# Shaping an antibody around the helices of a DUF7344 domain

An asparagine on a helix near the target's C-terminus sits at the heart of this site, with all three heavy-chain loops of the starting antibody gathered around its stretch of helix. The target is a DUF7344 domain-containing protein from Haladaptatus, possibly just one domain of it, and the binder is an antibody Fv. All structures and outcomes here are computed predictions, with nothing measured at the bench.

Target sequence: MVQSESIRLDAVFNILSDGERRRVMNHLTNASDGTATLEELATLGNDSAGSEVRLRHIHLPRLDAAKLIEYDARTETIRYHDSPLLENILDCCLESDPAL

Starting design: VH: QVQLVQSGGEVKKPGASVKVSCKASGYTFLDFPLSWVRQAPGQGLEWMGWILPVLGKTNYEQKFQGRVTMTTDTSTGTAYMELRSLTSDDTAVYYCAREILIPPGRTGRHVWSVWGQGTTVTVSS VL: DIQLTQSPDSLAVSLGERATINCKSSQSLFSSKRQKNALAWYQQKPGQPPKLLIYWASTRASGVPDRFSGSGSGTDFTLTISSLQAEDVAVYYCQQSLGDTITFGGGTKVDIK

The predicted pose of the binder on its target:
């Protein structure tokens, strides 16, 4: 494994280190058009109001900075940008992940 | 262009081992699982297992568990499949295949759009 | 293991006519997680590796002609070639990917009558 690939892998694990981000990415990667609304994502867990605040201020900014999503504030719509590396890592861990 | 180029055909005696290579190019090798599928003469397709290069994680079909080892060399983008304790029933063409990315959504597990050319392994006394 | 049974084992179809190939699964192939049936179809010509035609039971792979279509759900699936052409002479395989263990159907040989 070359150094640049290790850096890419670290970035994916940093994104996937949080259970809410794993739930969000699992939802988006299984969505037929790769999109979801903020409301849809906020209701994935058991604390919709708290989830919305964390999504707006923590998770969506991090996912956007990682180039995994695009957020349209006008429509409150999130669109997934393909990441085969993230998808394969997530698939390997799905049955062991309590957040999913 | 995505390509999988396999090592040349081999003739082996019963009890020997064979190691087939699969050189990948035209895509990020680390990102996709790679499967091995074989086909005995005049027979259908038989899945042997897959490897995910980024983790080195493997999943072998039960029939081959204990006899097969799948590895990768990520610096060269090459996958290897070693099959031990060969018998005449192992005479087949061996293929490597890469999973398709199925947009939107996640990579389809074990749906293969890119195949190597095949490596013929003949086991005879 | 999920068993796939193809029928017929072989068929001969006149040029320009419809060819129909069936694949029956021992278990439902519907994935609730993906909301799709985990069934694919491949074409294989002599001396060549398989070529992916259809995945998710009915989605054509890129570059596959419109005359190839897949249908069905659950346990019963069909590959249809609406107007057989000479280059379609091949063996066709169904494949399931629902479980951790992958299986193929036994194949259906298609020839020109």
């Amino acid at each position: 494994m070359v150094q640049s690939e290790s850096i890419r892998l670290d970035a994916v694990f940093n994104i996937l280190s949080d259970g809410e981000r794993r739930r969000v990415m699992n939802h988006l990667t299984n969505a037929s058009d790769g999109t979801a609304t903020l409301e849809e994502l906020a209701t994935l867990g058991n604390d919709s109001a708290g989830s919305e605040v964390r999504l707006r201020h923590i998770h969506l900014p991090r996912l956007d900075a990682a180039k995994l999503i695009e957020y349209d504030a006008r429509t409150e719509t999130i669109r997934y940008h393909d990441s085969p590396l993230l998808e394969n890592i997530l698939d390997c861990c799905l049955e062991s992940d309590p957040a999913l | 262009q995505v390509q999988l180029v396999q090592s040349g055909g081999e003739v082996k005696k019963p009890g020997a081992s064979v190691k087939v290579s699969c050189k990948a190019s035209g895509y990020t090798f680390l990102d996709f699982p790679l499967s091995w599928v074989r086909q005995a003469p005049g027979q259908g397709l038989e899945w042997m297992g897959w490897i995910l290069p980024v983790l080195g994680k493997t999943n072998y079909e039960q029939k081959f568990q204990g006899r097969v080892t799948m590895t990768t060399d990520t610096s060269t983008g090459t996958a290897y499949m070693e099959l031990r304790s060969l018998t005449s029933d192992d005479t087949a063409v061996y293929y490597c295949a890469r999973e398709i990315l199925i947009p939107p959504g996640r990579t389809g597990r074990h749906v293969w759009s890119v195949w190597g050319q095949g490596t013929t392994v003949t086991v005879s006394s | 293991d999920i068993q796939l049974t193809q029928s017929p084992d072989s068929l001969a179809v006149s040029l320009g006519e419809r060819a129909t190939i069936n694949c029956k699964s021992s278990q439902s192939l519907f994935s609730s997680k993906r909301q799709k049936n985990a069934l694919a179809w491949y074409q294989q010509k002599p001396g060549q590796p398989p070529k992916l035609l259809i995945y998710w039971a009915s989605t054509r792979a890129s570059g596959v002609p419109d005359r190839f279509s897949g249908s069905g759900s659950g346990t019963d699936f069909t590959l249809t070639i609406s107007s057989l052409q000479a280059e379609d002479v091949a063996v066709y395989y169904c494949q399931q990917s629902l479980g951790d263990t992958i299986t193929f159907g036994g194949g259906t040989k298609v020839d020109i009558k």

H: and L: mark the heavy and light chains, each numbered sequentially, and unprefixed residues are the target's. The asparagine is Asn88, flanked by hydrophobic Pro84, Leu85, Ile89 and Cys92 and acidic Glu87 and Asp91. Each step is compared with the working design, the best so far.

## Step 1: H:31, H:105 and H:106

With valine in place of both H:Asp31 and H:Gly105, and proline in place of H:Arg106, the design ranks lower and is set aside. It cannot be placed reliably on the target. H:Asp31 normally forms a salt bridge with Arg8, while H:Arg106 forms one with Asp91 and hydrogen-bonds to Asn26. Losing both charges is a plausible cause, though stiffening CDR-H3 may also contribute.

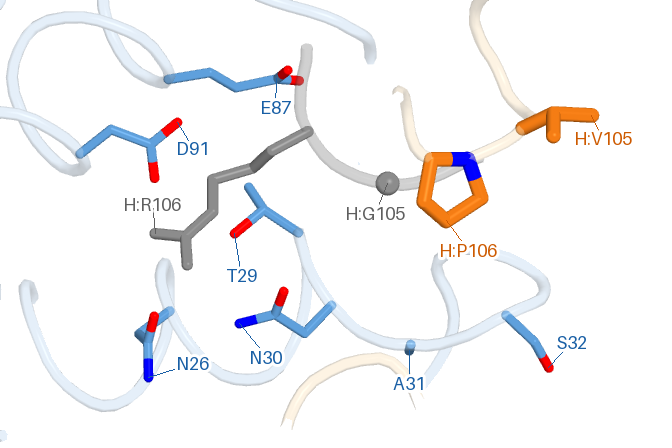
Proline in place of H:Arg106 and valine in place of H:Gly105, overlaid on the earlier pose near Asn26, Glu87 and Asp91, with old side chains gray, new ones orange and target residues blue. In every panel, a dashed line is a polar contact in that particular model; the description keeps to bonds found in a majority of the models.

## Step 2: H:101

Threonine in place of H:Leu101 ranks higher and gives a new working design. The leucine rests against Pro84, whereas the threonine makes no lasting contact. Elsewhere, L:Arg34 gains a hydrogen bond to Asn30, H:Leu55 leaves Cys92, and H:Thr74 releases the Met1 backbone. The smaller residue may let the antibody settle differently, but the contacts do not clearly explain the gain.

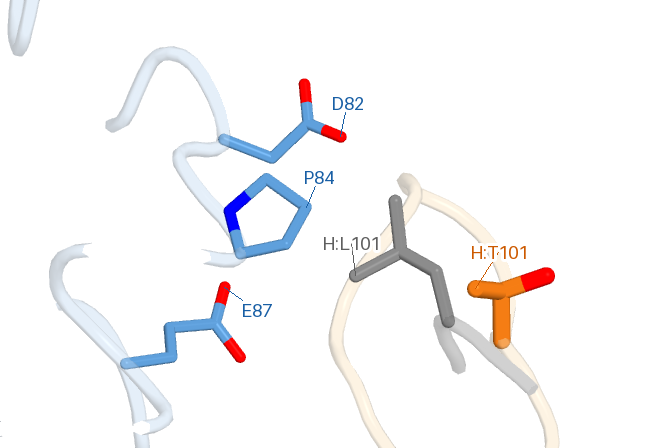
Threonine in place of H:Leu101, with Asp82, Pro84 and Glu87.

## Step 3: H:54

Tyrosine in place of H:Val54 ranks far worse, so the valine stays. It fits against Leu9 and Leu85, where two target helices meet, and with tyrosine no dependable binding mode emerges. This lone substitution suggests that the spot has too little room for an aromatic ring.

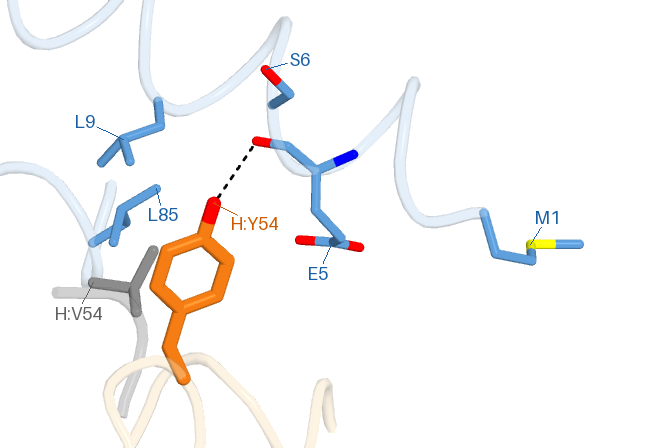
Tyrosine in place of H:Val54, with Glu5, Leu9 and Leu85.

## Step 4: H:52 and L:34

Aspartate in place of H:Leu52, paired with serine in place of L:Arg34, ranks far lower and is dropped. The complex becomes too uncertain to read. Aspartate puts a charge where leucine lies against Asn88, and serine is probably too short to replace the arginine's bonds to Asn30 and Asp91. Either could account for the result.

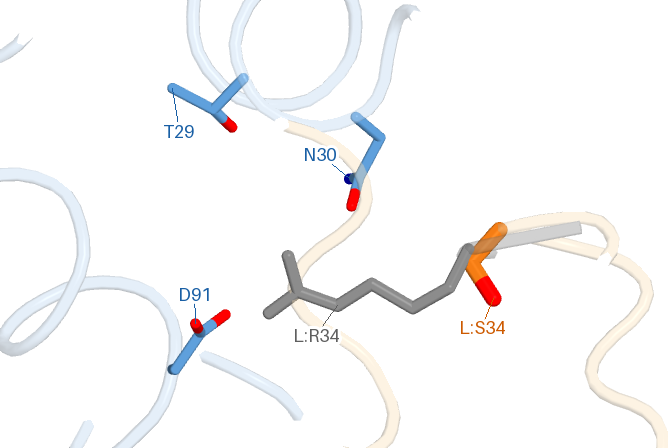
Serine in place of L:Arg34, overlaid on the earlier pose beside Asn30 and Asp91.

## Step 5: H:30 and H:104

The design with valine in place of H:Leu30 and histidine in place of H:Pro104 ranks better, and both are carried forward. Valine keeps the contact with Glu5. The proline only grazes Asp82, while histidine leans on Asp33. H:Leu52 also shifts from Asn88 to Cys92, and H:Thr107 meets Glu87. A polar ring may suit this acidic edge, but the two substitutions cannot be separated.

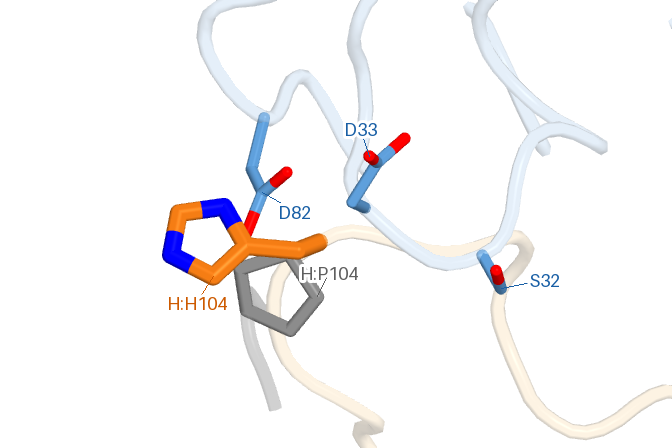
Histidine in place of H:Pro104, with Ser32, Asp33 and Asp82.

## Step 6: H:55 and H:104

Valine in place of H:Leu55, with proline in place of H:His104, ranks about level, leaving the working design unchanged. Valine covers Leu9 and Phe13 as the leucine does, but proline loses most of the contact with Asp33. H:Leu52 regains Asn88, while H:Thr107 leaves Glu87 and H:Arg109 loses a salt bridge to Glu95. The effects may be small or may cancel.

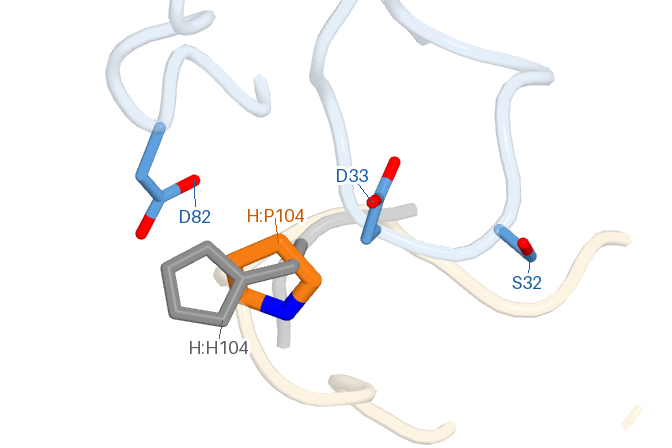
Proline in place of H:His104, with Ser32, Asp33 and Asp82.

## Step 7: H:32 and L:34

Combining tyrosine in place of H:Phe32 with lysine in place of L:Arg34 ranks worse, and the pair is not kept. Tyrosine still sits on Pro84. Lysine holds Asn30 but gives up the Asp91 salt bridge. Although H:Leu52, H:Leu55 and H:Lys57 gain contacts, H:Asp31 slips off Leu85, and H:Pro33 and H:Trp50 leave Cys92. That looser packing along the helix may outweigh the gains.

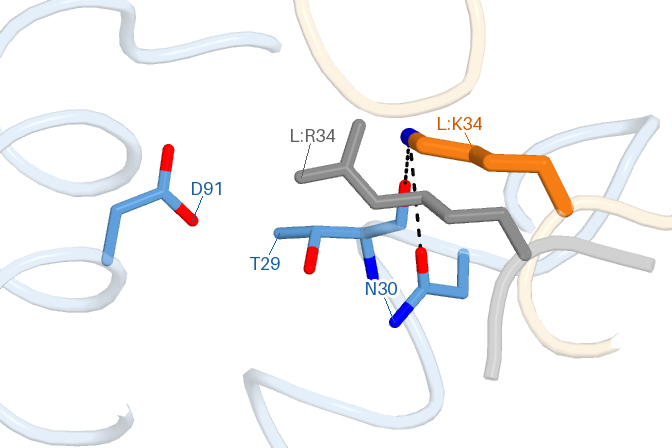
Lysine in place of L:Arg34, with Thr29, Asn30 and Asp91.

## Step 8: H:54 and H:55

Alanine in place of H:Val54 and valine in place of H:Leu55 together rank higher and enter the working design. Alanine only brushes Leu9 and Leu85, while H:Val55 preserves the contacts with Leu9 and Phe13. H:Leu52 returns to Asn88, and H:Lys57 hydrogen-bonds to the Cys92 backbone. A slimmer CDR-H2 tip probably lets the rest of the loop sit closer, consistent with the tyrosine result in step 3.

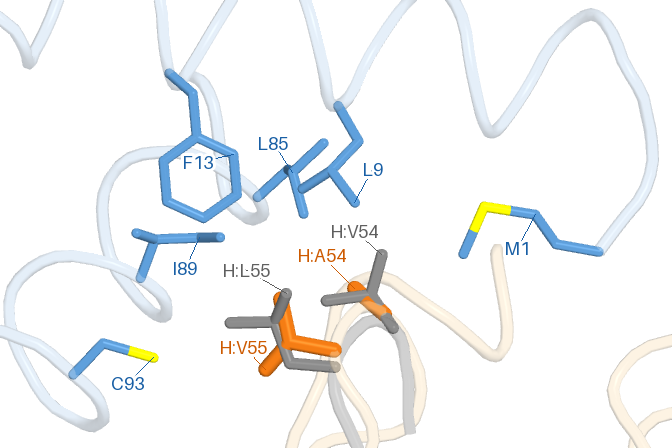
Alanine in place of H:Val54 and valine in place of H:Leu55, with Leu9, Phe13, Leu85 and Ile89.

## Step 9: H:32 and H:100

Tyrosine in place of H:Phe32, now with valine in place of H:Ile100, ranks lower, so neither is adopted. Both rings contact Pro84, and neither residue at H:100 holds the target. The only loss is a backbone hydrogen bond from H:His104 to Asp82, which explains little. Tyrosine has now appeared in two lower-ranking designs, casting suspicion on its hydroxyl without isolating it.

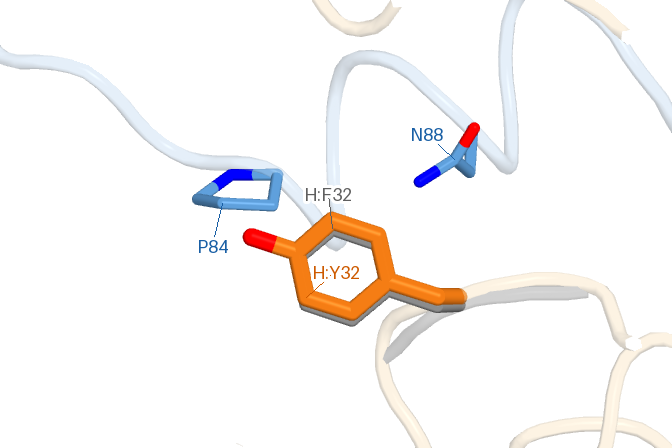
Tyrosine in place of H:Phe32, with Pro84 and Asn88.

## Step 10: H:99, L:34 and L:100

With glutamine in place of H:Glu99, lysine in place of L:Arg34 and serine in place of L:Asp100, the design ranks better and becomes the working design. The glutamate hardly reaches Asn88, whereas glutamine hydrogen-bonds to it. Serine makes no steady contact but removes a negative charge near Glu95. Lysine trades the Asp91 salt bridge for a hydrogen bond and packing at Asn30. Shedding acidic groups opposite an acidic helix likely helps, though no single substitution can take the credit.

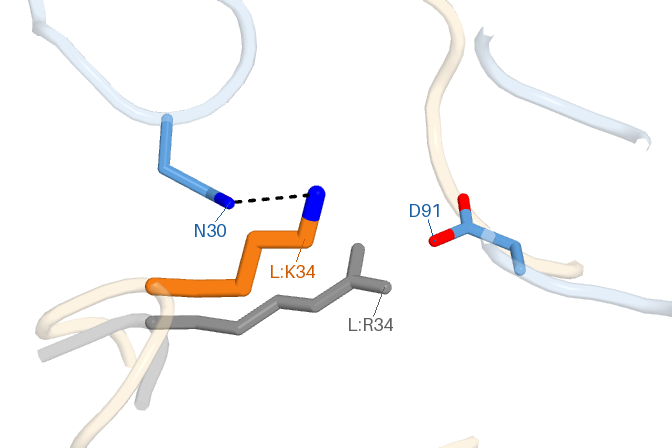
Lysine in place of L:Arg34, with Asn30 and Asp91.

## Step 11: H:52 and H:104

Isoleucine in place of H:Leu52 plus tyrosine in place of H:His104 ranks far worse and is discarded. No trustworthy pose remains. H:Leu52 by now spans Asn88, Ile89 and Cys92, a fit that isoleucine's earlier branching could spoil. The histidine only skims Ser32 and Asp82, but a larger ring might crowd that edge.

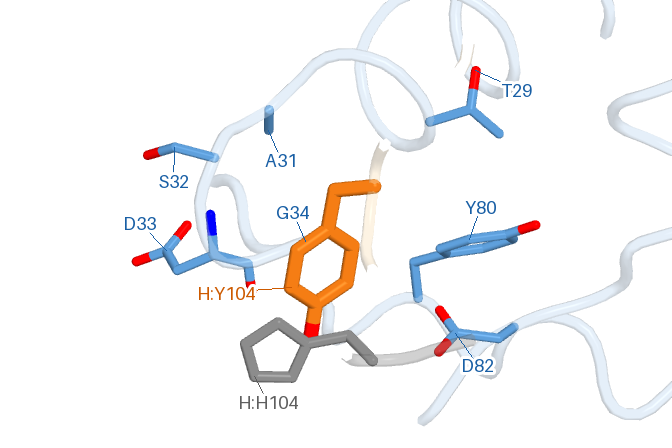
Tyrosine in place of H:His104, overlaid on the earlier pose near Ser32, Asp33 and Asp82.

## Step 12: H:55, H:104 and H:107

Isoleucine in place of H:Val55, threonine in place of H:His104 and leucine in place of H:Thr107 rank lower as a set and are left behind. Isoleucine retains Leu9 and Phe13, and H:107 stays free of the target. H:Thr104 gains a hydrogen bond to the Ser32 backbone, and H:Arg109 a salt bridge to Asp91, but H:Pro33 loses Cys92. As in step 7, that packing may matter more than added polar contacts.

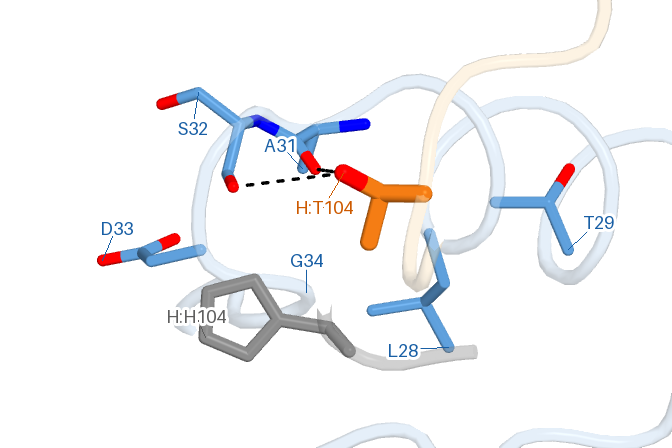
Threonine in place of H:His104, with the old binder overlaid on the new pose near Thr29, Ser32 and Asp33.

## Step 13: H:31 and H:106

The variant with tryptophan in place of H:Asp31 and methionine in place of H:Arg106 ranks worse, so the charged residues stay. Tryptophan lies across Arg8, Pro84 and Leu85 and keeps the backbone hydrogen bond to Asn88, but cannot form the Arg8 salt bridge. Methionine only grazes Thr29 and Glu87, where arginine packs, and H:Val55 loses Leu9. Hydrophobic bulk seems a poor exchange for these complementary charges.

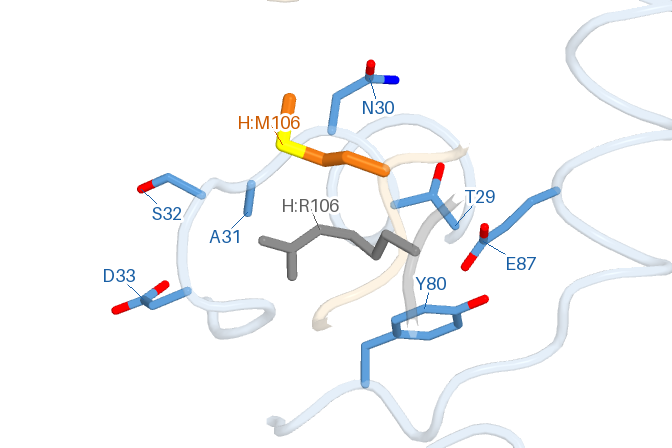
Methionine in place of H:Arg106, with Thr29, Asn30 and Glu87.

## Step 14: H:54, H:105 and H:106

Leucine in place of H:Ala54, tyrosine in place of H:Gly105 and asparagine in place of H:Arg106 rank far lower, and none is retained. The model finds no convincing placement. Leucine adds bulk beside Leu9 and Leu85, tyrosine fills a position where glycine passes close to Asp82 and Glu87, and asparagine lacks arginine's reach toward Thr29 and Glu87. Crowding is plausible, but its source is unresolved.

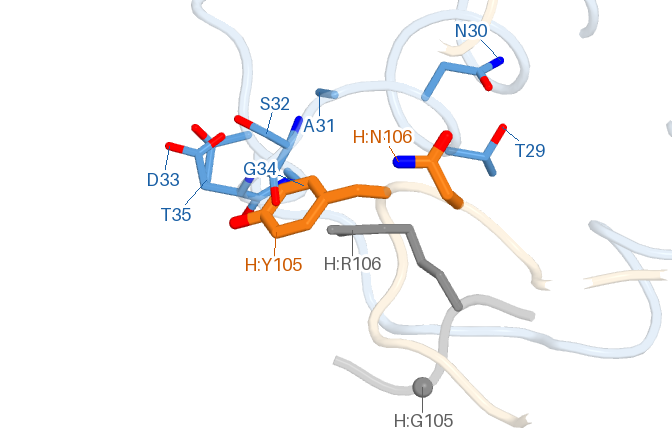
Asparagine in place of H:Arg106 and tyrosine in place of H:Gly105, overlaid on the earlier pose near Thr29, Asn30 and Ser32.

## Step 15: H:104 and H:105

Proline in place of H:His104 with alanine in place of H:Gly105 ranks worse, and the working design stands. The faint contacts with Ser32, Asp82 and Glu87 fade, and H:Arg109 comes off Asp91. Both substitutions restrict the backbone, so CDR-H3 may need flexibility here.

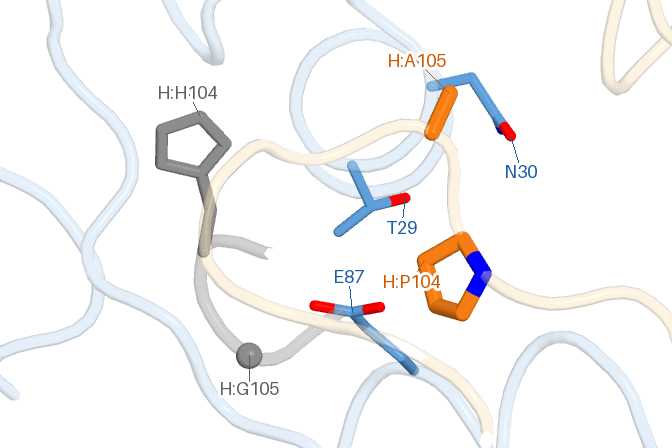
Alanine in place of H:Gly105 and proline in place of H:His104, with the old binder overlaid on the new pose near Thr29, Asn30 and Glu87.

## What this target wants

The best design comes from step 10 and ranks far higher than the start, with a confidently predicted interface. It carries the substitutions from steps 2, 5, 8 and 10.

Final design: VH: QVQLVQSGGEVKKPGASVKVSCKASGYTFVDFPLSWVRQAPGQGLEWMGWILPAVGKTNYEQKFQGRVTMTTDTSTGTAYMELRSLTSDDTAVYYCARQITIPHGRTGRHVWSVWGQGTTVTVSS VL: DIQLTQSPDSLAVSLGERATINCKSSQSLFSSKKQKNALAWYQQKPGQPPKLLIYWASTRASGVPDRFSGSGSGTDFTLTISSLQAEDVAVYYCQQSLGSTITFGGGTKVDIK

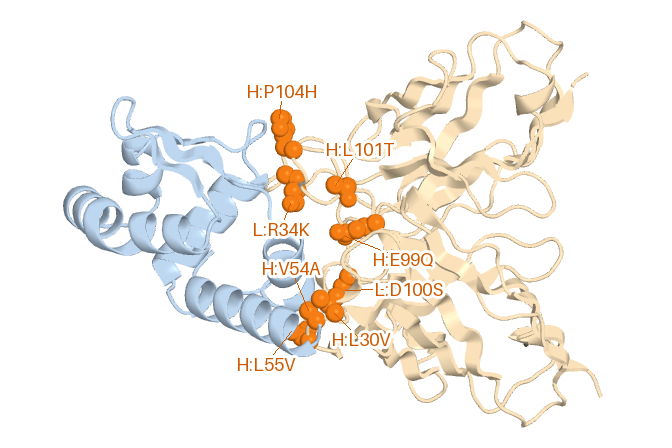
The whole final complex, with the target pale blue, the binder pale orange and side chains that differ from the start as orange spheres.

The predictions favor close, mostly hydrophobic packing along the Asn88 helix: H:Phe32 on Pro84, H:Pro33 and H:Leu52 on Asn88 and Cys92, and H:Trp50 on Cys92. The CDR-H2 tip does best compact, with alanine at H:54 and valine at H:55 facing Leu9 and Phe13.

Around this core they favor matched polar groups: acidic H:Asp31 for Arg8, a neutral amide at H:99 for Asn88, and long basic side chains at H:57, H:106, H:109 and L:34, reaching Cys92, Glu87, Glu95 and Asn30 respectively.

The clearest thing to avoid is bulk at H:54. With less certainty, since these were tested only in combinations, the predictions also disfavor tyrosine at H:32, acidic residues facing the Asp91 and Glu95 side of the helix, and replacing H:Asp31, H:Leu52, H:Gly105 or H:Arg106.